# Shaping an antibody Fv against SdhE

A tryptophan ringed by lysines and arginines marked the site on the target, the FAD assembly factor SdhE from Pseudomonadota. The structures and binding outcomes described here were all computed, with no affinity measurement behind them.

Target: MNDDVEIRKLKWRCRRGMRELDQLLERWLDTSWRQSGTADRATFLRLLDSEDDRLWKWFLGHEDAPDAELQSLIERIRTR

Starting Fv: VH: QVQLVQSGAEVKKPGASVKVSCKASGYTFTSDITQWVRQAPGQGLEWMGEIEFDDGSIEYTENFKDRVTMTRDTSTSTVYMELSSLRSEDTAVYYCARLNLRSDLFFGIDVWGQGTLVTVSS VL: DIQMTQSPSSLSASVGDRVTITCGASENIYSPVNWYQQKPGKAPKLLIYGADTLEDGVPSRFSGSGSGTDFTLTISSLQPEDFATYYCQNNFRRSPTFGQGTKVEIK

Predicted structure:
């Protein structure tokens, strides 16, 4: 299995050019992706597909994510 | 050796669409990320977007998101870039290119296709 | 978007000269830039990634440096095959922009 290549592709997707956002996403990827189940991985991929300004508003708590799965993951990423 | 081979030059009229193909030679696409970069005559390089071969995930730059579609065909190990509503300023060489994934510290384009000239003229 | 501005836009130099090209980012970028060489009618070629690491097969006369907003490509002793256009590129997914290019011409 090429887990290292997959993780490098995900890290590329985390590199959006906004230091604080990128650090939040990459930290979760480095600490949690390998232990995550299929549902959390799918939710993280949906998170990465979101627009940067919306992601940042969600992480700041200025706006709720559109569904409970994204919101739950965002809360866990924020506290880690 | 590892190469990306693109379809041949195209001449199009304004308002038409063009679809450029890109196929790996010397290896097969499996989990590759392919980027598309264009270059108008005498101009610099302009990044257009990318597609991941595994799941078809795409990212387009704002300038092209309304007119570009990137797809892949897993049965032929080929990626495609289609640009619609062509204008004369879309005359350019279009490159497909492979994002280097050998290191998680730095990303760059390590393999480029030979380029496909698309000429848009009345 | 992060703008990458190269300086100079063009330069004339002789074989053996030391050539320096700079690339400035519109904001502090925490990820180093890549450098590419392009000859007329050819696809670009990766020279340097991570601001300072030579791609395999690139001659040691090429070097890169810099961090933050200011990055430099240096050719220590220009060779005939080095007359080309050079591009820097930021290393971010959402819009990996290229500098406008620096054309190095024979004097």
């Amino acid at each position: 299995m090429n887990d290292d290549v997959e993780i490098r592709k995900l890290k590329w997707r985390c590199r959006r050019g906004m230091r604080e956002l990128d650090q939040l996403l990459e930290r979760w990827l480095d600490t949690s992706w390998r232990q995550s189940g299929t549902a959390d991985r799918a939710t993280f991929l949906r998170l990465l597909d979101s627009e940067d300004d919306r992601l940042w508003k969600w992480f700041l708590g200025h706006e709720d994510a559109p569904d409970a799965e994204l919101q739950s993951l965002i809360e866990r990423i924020r506290t880690r | 050796q590892v190469q990306l081979v693109q379809s041949g030059a195209e001449v199009k009229k304004p308002g038409a669409s063009v679809k450029v193909s890109c196929k790996a030679s010397g290896y097969t696409f499996t989990s590759d990320i392919t980027q598309w970069v264009r270059q108008a005559p005498g101009q610099g390089l302009e990044w257009m977007g990318e597609i991941e071969f595994d799941d078809g995930s795409i990212e387009y730059t704002e300038n092209f998101k309304d007119r570009v579609t990137m797809t892949r065909d897993t049965s032929t190990s080929t990626v495609y870039m289609e640009l619609s509503s062509l204008r004369s300023e879309d005359t350019a060489v279009y490159y497909c290119a492979r994002l280097n994934l050998r290191s998680d510290l730095f990303f760059g384009i390590d393999v480029w296709g030979q380029g496909t000239l698309v000429t848009v003229s009345s | 978007d992060i703008q990458m501005t190269q300086s100079p836009s063009s330069l004339s130099a002789s074989v053996g000269d030391r050539v320096t090209i700079t690339c400035g980012a519109s904001e502090n970028i925490y990820s180093p830039v890549n450098w590419y060489q392009q000859k007329p009618g050819k696809a670009p070629k990766l020279l340097i990634y991570g601001a300072d690491t030579l791609e395999d097969g690139v001659p040691s006369r090429f070097s890169g440096s810099g961090s933050g907003t200011d990055f430099t490509l240096t050719i220590s002793s220009l060779q005939p095959e080095d007359f080309a256009t050079y591009y820097c590129q930021n290393n971010f997914r959402r819009s990996p922009t290229f500098g406008q290019g620096t054309k190095v011409e024979i004097k």

Binder residues carry HC or LC for the heavy or light chain, and target residues have no prefix. Numbering runs sequentially along each chain.

At the start, HC Glu50, HC Leu99, HC Phe107 and LC Arg93 surrounded Trp12, while HC Glu52 and HC Asp54 formed salt bridges with Lys9. Each mutant was made from, and compared with, the best design so far, called the baseline.

## HC Asp104 to Lys, HC Phe107 to Ile

These CDR-H3 mutations reduced predicted binding. HC Asp104 had paired with Lys11, and HC Phe107 had lain against Trp12 and Arg15. The mutant could not be placed reliably, so charge repulsion and loss of the aromatic ring were only plausible explanations.

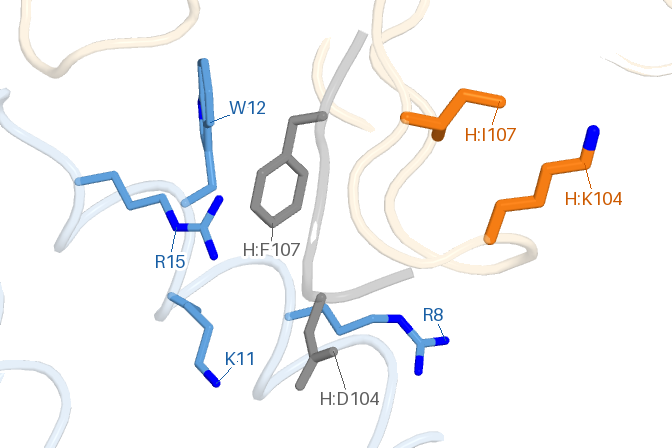
HC Phe107 to Ile and HC Asp104 to Lys are overlaid on the earlier pose near Lys11, Trp12 and Arg15, with old side chains gray, new ones orange and target residues blue. The close-ups each come from a single predicted structure, whose polar contacts are dashed; a bond that most other predictions lack is treated as absent in the text.

## HC Ser57 to Asp, LC Tyr30 to Phe

Predicted binding was essentially unchanged, and the baseline stayed. In CDR-L1, LC Tyr30 had touched Arg19 and hydrogen-bonded to Asp22. The phenylalanine, lacking that hydroxyl, met Asp53 and Trp56 in a shifted pose. Neither residue at HC 57 held a steady contact.

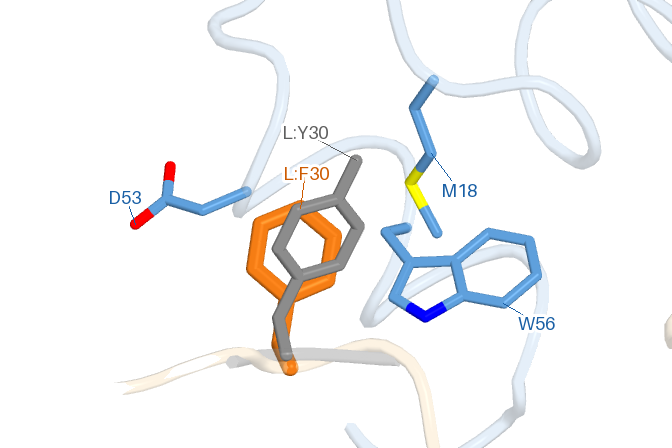
LC Tyr30 to Phe is shown near Met18, Asp53 and Trp56, with the old binder overlaid on the new pose.

## HC Leu105 to Gln, LC Phe92 to Arg

This mutant came out ahead in the prediction and became the baseline. As the pose shifted, HC Gln105 kept the backbone hydrogen bond to Arg15 and added packing and a hydrogen bond with Lys11, a suitable partner for an amide. LC Arg92, in CDR-L3, retained the contact with Gly17 but not the packing against Arg15. Either mutation could have been responsible.

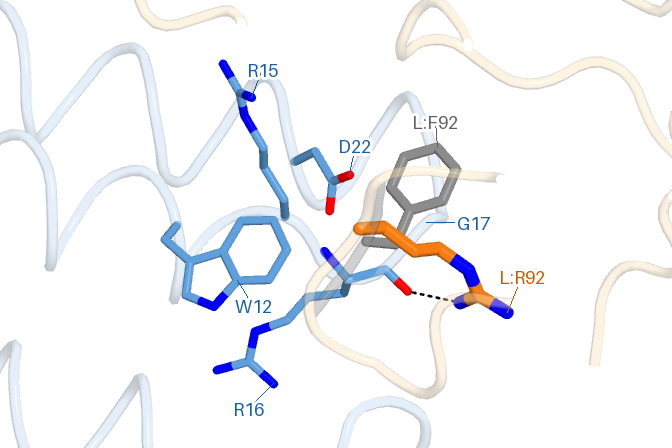
LC Phe92 to Arg is shown near Arg15, Arg16 and Gly17.

## HC Leu99 to Val, LC Arg93 to Gly

Shortening these side chains reduced predicted binding. Both had touched Trp12, and LC Arg93 had also met Arg13 and bonded backbone to backbone with Arg15. No trustworthy pose emerged, though less cover for the indole was a reasonable suspicion.

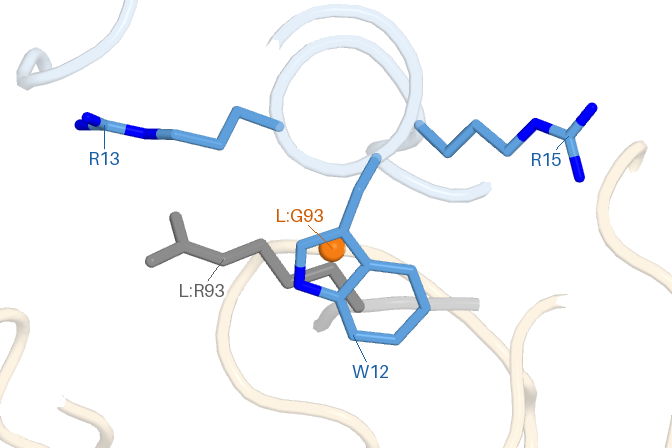
LC Arg93 to Gly is shown with Trp12, Arg13 and Arg15.

## HC Glu52 to Asp, LC Pro32 to Asp, LC Val33 to Leu

Predicted binding improved, and all three were carried forward. LC Asp32 formed a salt bridge with Arg15 where proline had made no steady contact, an attractive though unisolated explanation. The shorter HC Asp52 still paired with Lys9, and LC 33 stayed out of contact. In the shifted pose, Lys11 passed from HC Gln105 to HC Asp104.

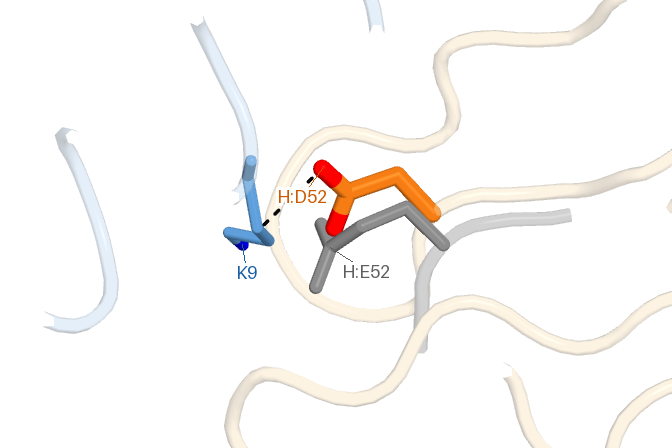
HC Glu52 to Asp is shown beside Lys9.

## HC Ser57 to Tyr, LC Tyr30 to Met

The prediction put this pair about level with the baseline, and neither was kept. HC Tyr57, in CDR-H2, leaned on Arg13, which serine had only grazed. LC Met30 gave up the tyrosine's packing and hydrogen bond with Arg19. The effects may have cancelled, or both may have been small.

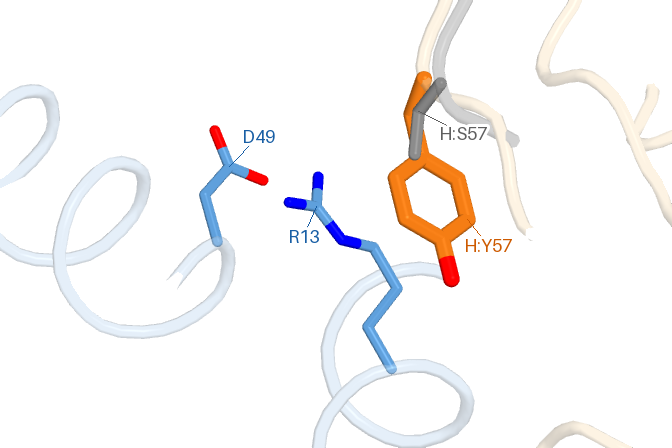
HC Ser57 to Tyr is shown with Arg13 and Asp49.

## HC Leu101 to Met, LC Asn91 to Gly

This mutant came out behind in the prediction. Methionine reproduced the leucine's contacts with Arg8 and Lys9. LC Gly91, however, scarcely reached Trp12 and lost the asparagine's backbone hydrogen bond to Arg15, making it the likelier cause. HC Asp104 also let go of Lys11.

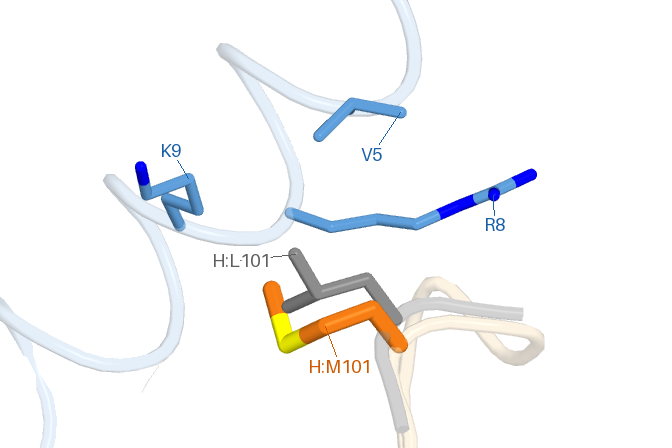
HC Leu101 to Met is shown with Val5, Arg8 and Lys9.

## HC Ser31 to Gly, LC Asn91 to Thr

Together these improved predicted binding and set a new baseline. LC Thr91 preserved both the Trp12 packing and the backbone bond to Arg15, while HC Gly31, in CDR-H1, lost a backbone bond to Lys9. The branched threonine may have fitted the indole better, but the contacts did not explain the gain.

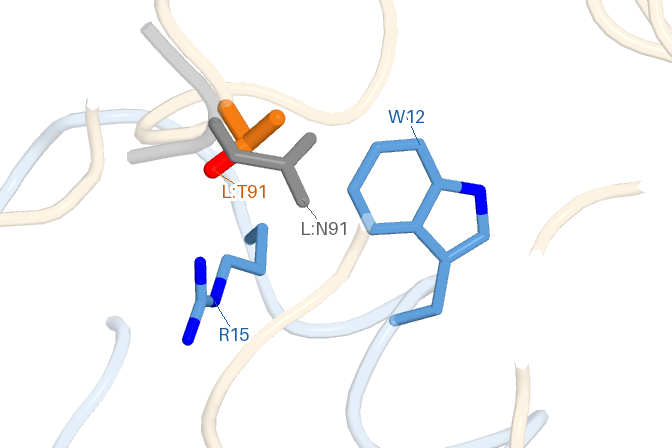
LC Asn91 to Thr is shown with Trp12 and Arg15.

## HC Ser103 to Asp, HC Phe106 to Tyr

These CDR-H3 mutations left predicted binding about the same and were dropped. HC 103 only brushed Arg8 before and after, so the new acid found no salt bridge. HC 106 had no steady partner with either ring.

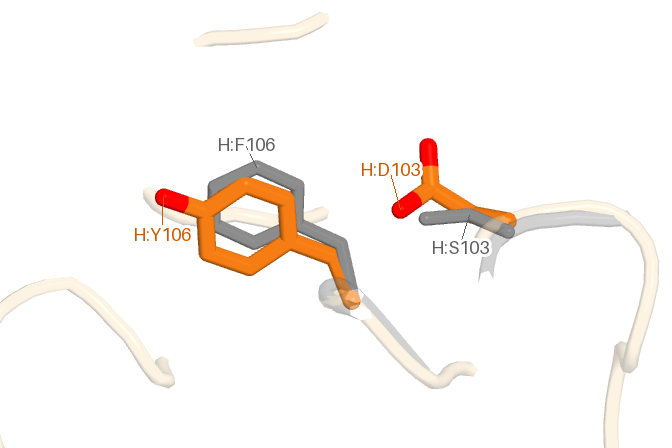
HC Ser103 to Asp and HC Phe106 to Tyr are shown, with no target residue close enough to draw.

## HC Ser103 to Asp, HC Phe106 to Tyr, LC Tyr30 to Gly

With the glycine added to that pair, predicted binding was still unchanged, and the baseline stood. LC 30 lost its contact with Arg19, and HC Asp104 its salt bridge with Lys11, suggesting that neither interaction was essential.

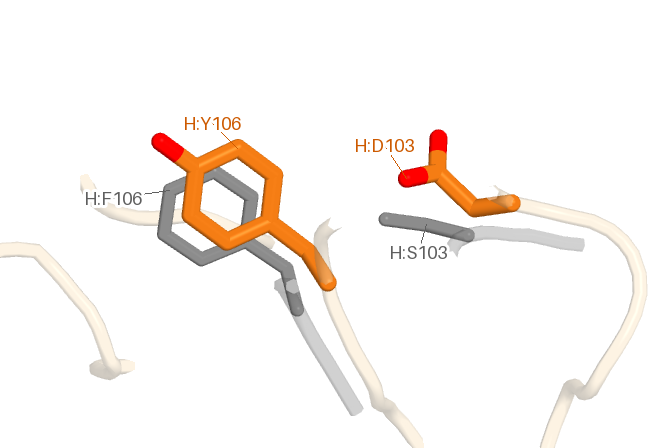
HC Ser103 to Asp and HC Phe106 to Tyr are shown in this mutant, again with no target residue in range.

## HC Gly31 to Asp, HC Ile33 to Asp, HC Gln35 to Tyr, HC Ser103 to Tyr

Predicted binding fell sharply, and no reliable pose was found. HC Ile33 had rested against Lys9, whereas the other three had only skimmed the target. Replacing that hydrophobic contact with a carboxylate, or crowding Trp12 with HC Tyr35, could have outweighed any attraction to the basic surface.

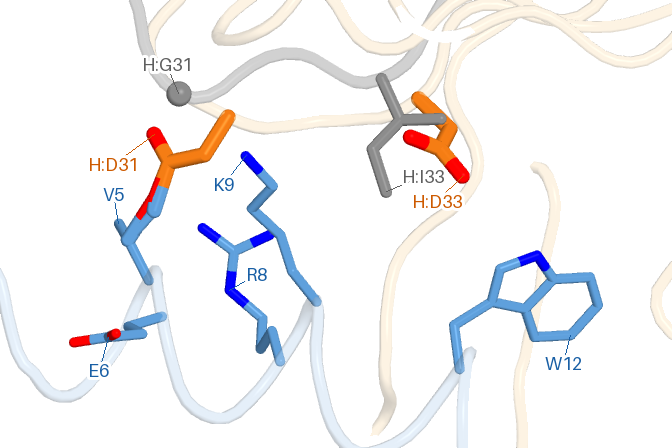
HC Gly31 to Asp and HC Ile33 to Asp are shown near Val5, Lys9 and Trp12.

## HC Glu50 to Tyr, HC Ser57 to Gln, HC Leu99 to Tyr, LC Thr91 to Ser

The combination came out behind in the prediction. Both tyrosines touched Trp12, but the hydrogen bond from HC Glu50 vanished, as did packing from LC 91 and LC Pro96. HC Gln57 reached Arg13 and Asp49, while HC Gln105 lost its bond to Arg15. The indole seemed to need a polar partner and a close fit more than extra rings.

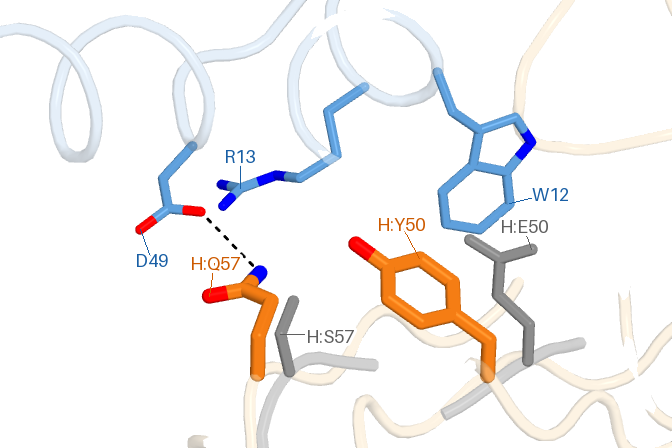
HC Glu50 to Tyr and HC Ser57 to Gln are shown with Trp12, Arg13 and Asp49.

## HC Ser103 to Asp, LC Thr53 to Asn

Predicted binding hardly moved, and neither mutation was kept. Both positions appeared peripheral: HC 103 again just grazed Arg8, and LC 53, in CDR-L2, made no lasting contact in either form.

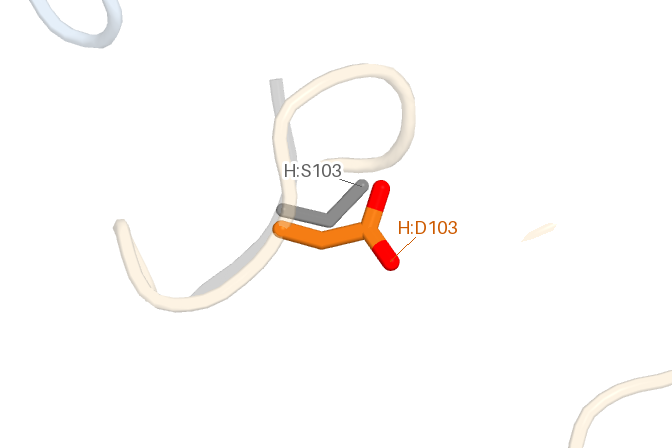
HC Ser103 to Asp is shown, with no target residue near enough to draw.

## HC Asp54 to Met, HC Leu101 to Gln

This pair reduced predicted binding. HC Met54 traded the salt bridge with Lys9 for contact with Met1. HC Gln101 still touched Arg8 but lost its backbone bond there and its packing against Lys9. Both thus loosened the hold on Lys9, which a new bridge from HC Asp52 to Arg13 apparently could not offset.

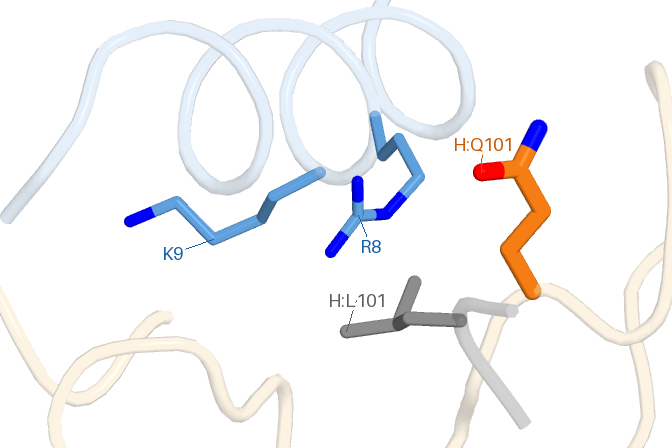
HC Leu101 to Gln is shown with Arg8 and Lys9.

## HC Phe29 to Leu, HC Asp104 to Trp, HC Phe106 to Tyr, LC Tyr30 to Gly

The mutant came out ahead in the prediction, and all four entered the baseline. HC Asp104 had paired with Lys11 but sat near the target's like-charged Asp30. Tryptophan instead spread across Asp4, Ile7, Arg8 and Lys11, where long side chains offered hydrocarbon surface. Arg13 also gained contacts with HC Ile33, HC Asp52 and HC Ser57.

The other new residues made no steady contact, and HC Tyr106 and LC Gly30 had appeared in neutral mutants. The tryptophan was therefore a likely contributor, though never tested alone.

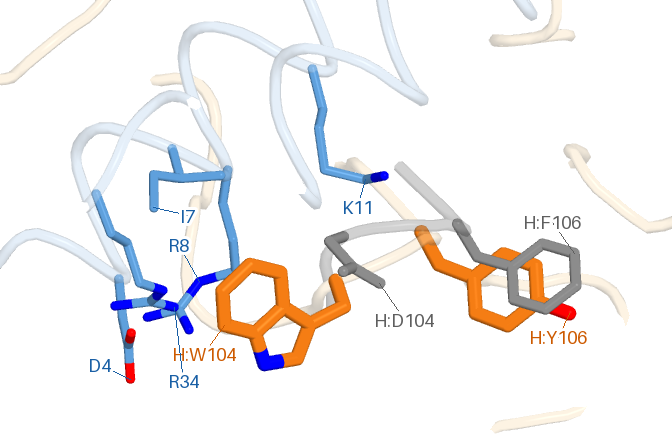
HC Asp104 to Trp and HC Phe106 to Tyr are shown with Asp4, Ile7, Arg8 and Lys11.

## LC Arg93 to Val, LC Pro96 to Thr

Predicted binding improved with these CDR-L3 mutations, and both were kept. LC Arg93 by then lay against Gly17, as did the valine, while LC Thr96 lost the proline's contact with Trp12. The contacts offered no clear reason, though shedding a positive charge near this basic site may have helped.

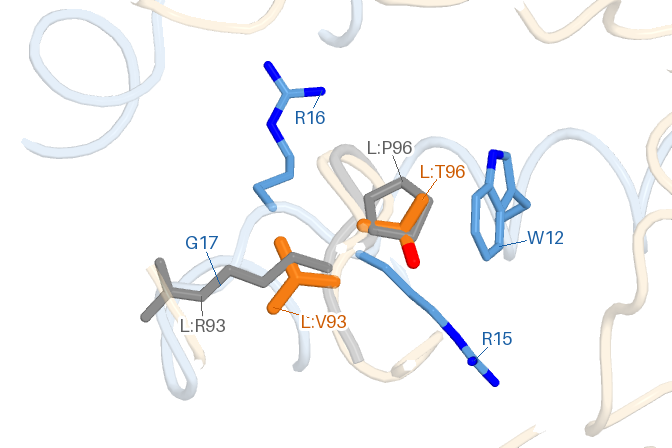
LC Arg93 to Val and LC Pro96 to Thr are shown with Trp12, Arg15, Arg16 and Gly17.

## HC Asp52 to Asn, HC Asp55 to Pro

Removing these CDR-H2 acids greatly reduced predicted binding. HC Asp52 had bridged to Lys9 and Arg13, and HC Asp55 to Arg13. Asparagine still touched and hydrogen-bonded to Lys9, but proline had no steady partner, and the neighboring HC Asp54 lost its salt bridge too. Neutral hydrogen bonds seemed a poor substitute for charge pairing, and proline may also have distorted the loop.

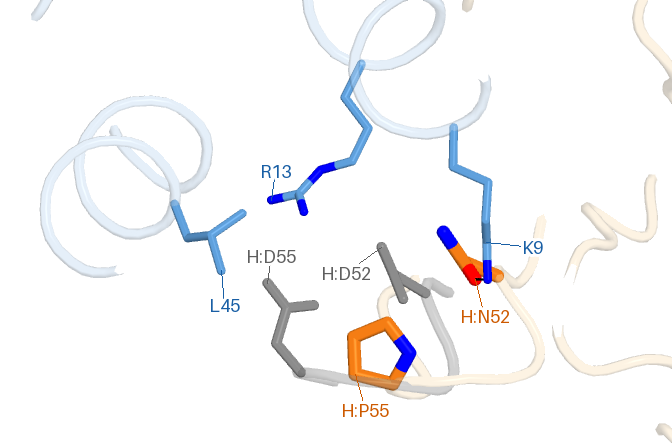
HC Asp52 to Asn and HC Asp55 to Pro are shown with Lys9, Arg13 and Leu45.

## HC Gly31 to Tyr, LC Thr91 to Gly, LC Arg92 to Phe

This mutant came out far behind in the prediction. HC Tyr31 reached Val5 and LC Phe92 reached Arg19, both from positions previously in marginal contact. LC Gly91 kept the backbone bond to Arg15 but lost Trp12. Every mutant with glycine or serine there had fallen behind, suggesting that this packing mattered, although other mutations always came along.

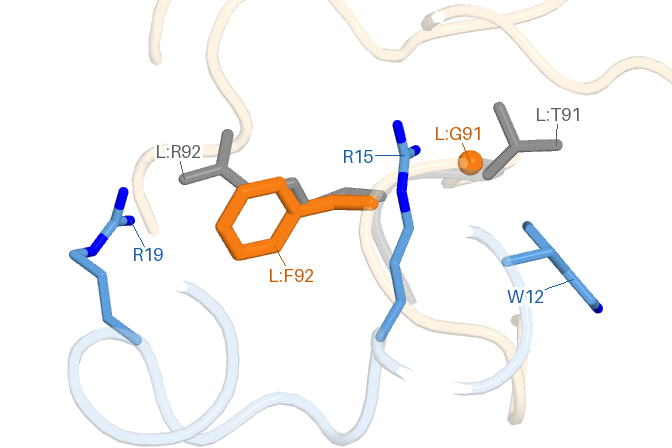
LC Thr91 to Gly and LC Arg92 to Phe are shown with Trp12, Arg15 and Arg19.

## The final design and what SdhE wanted

The best design was the baseline completed by LC Arg93 to Val and LC Pro96 to Thr. It came out far ahead of the start in the prediction, with a confidently modelled interface.

Final Fv: VH: QVQLVQSGAEVKKPGASVKVSCKASGYTLTGDITQWVRQAPGQGLEWMGEIDFDDGSIEYTENFKDRVTMTRDTSTSTVYMELSSLRSEDTAVYYCARLNLRSWQYFGIDVWGQGTLVTVSS VL: DIQMTQSPSSLSASVGDRVTITCGASENIGSDLNWYQQKPGKAPKLLIYGADTLEDGVPSRFSGSGSGTDFTLTISSLQPEDFATYYCQNTRVRSTTFGQGTKVEIK

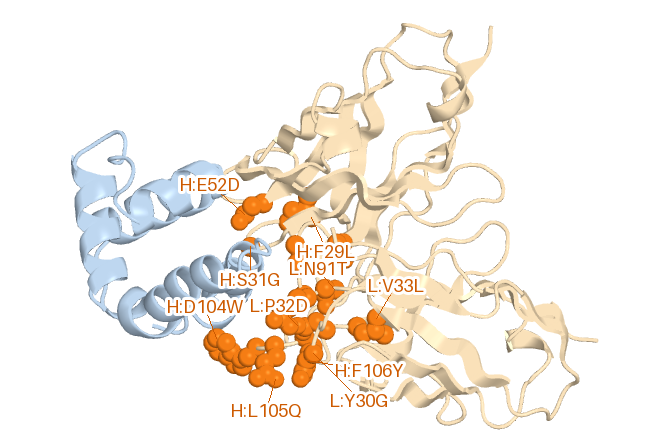
The whole final complex is shown with the target pale blue, the binder pale orange and side chains that differ from the start as orange spheres.

The predictions favored a snug enclosure for Trp12, with a hydrogen-bond acceptor at HC Glu50 and packing from HC Leu99, HC Phe107 and LC Thr91. Around it they favored well-placed acids: HC Asp52, HC Asp54 and HC Asp55 for Lys9 and Arg13, and LC Asp32 for Arg15. Backbone hydrogen bonds involving HC Gln105, LC Thr91 and LC Arg94 further secured Arg15. Along the target helix they favored hydrophobic side chains, namely HC Ile33, HC Leu101 and the broad ring of HC Trp104.

HC 57, HC 106 and LC 30 tolerated change. Judging from mutations made in combination, the predictions argued against neutralizing the CDR-H2 acids, shrinking or crowding the core of the Trp12 enclosure, placing a lysine opposite Lys11, and giving up hydrophobic contact with Lys9 for a polar or acidic side chain.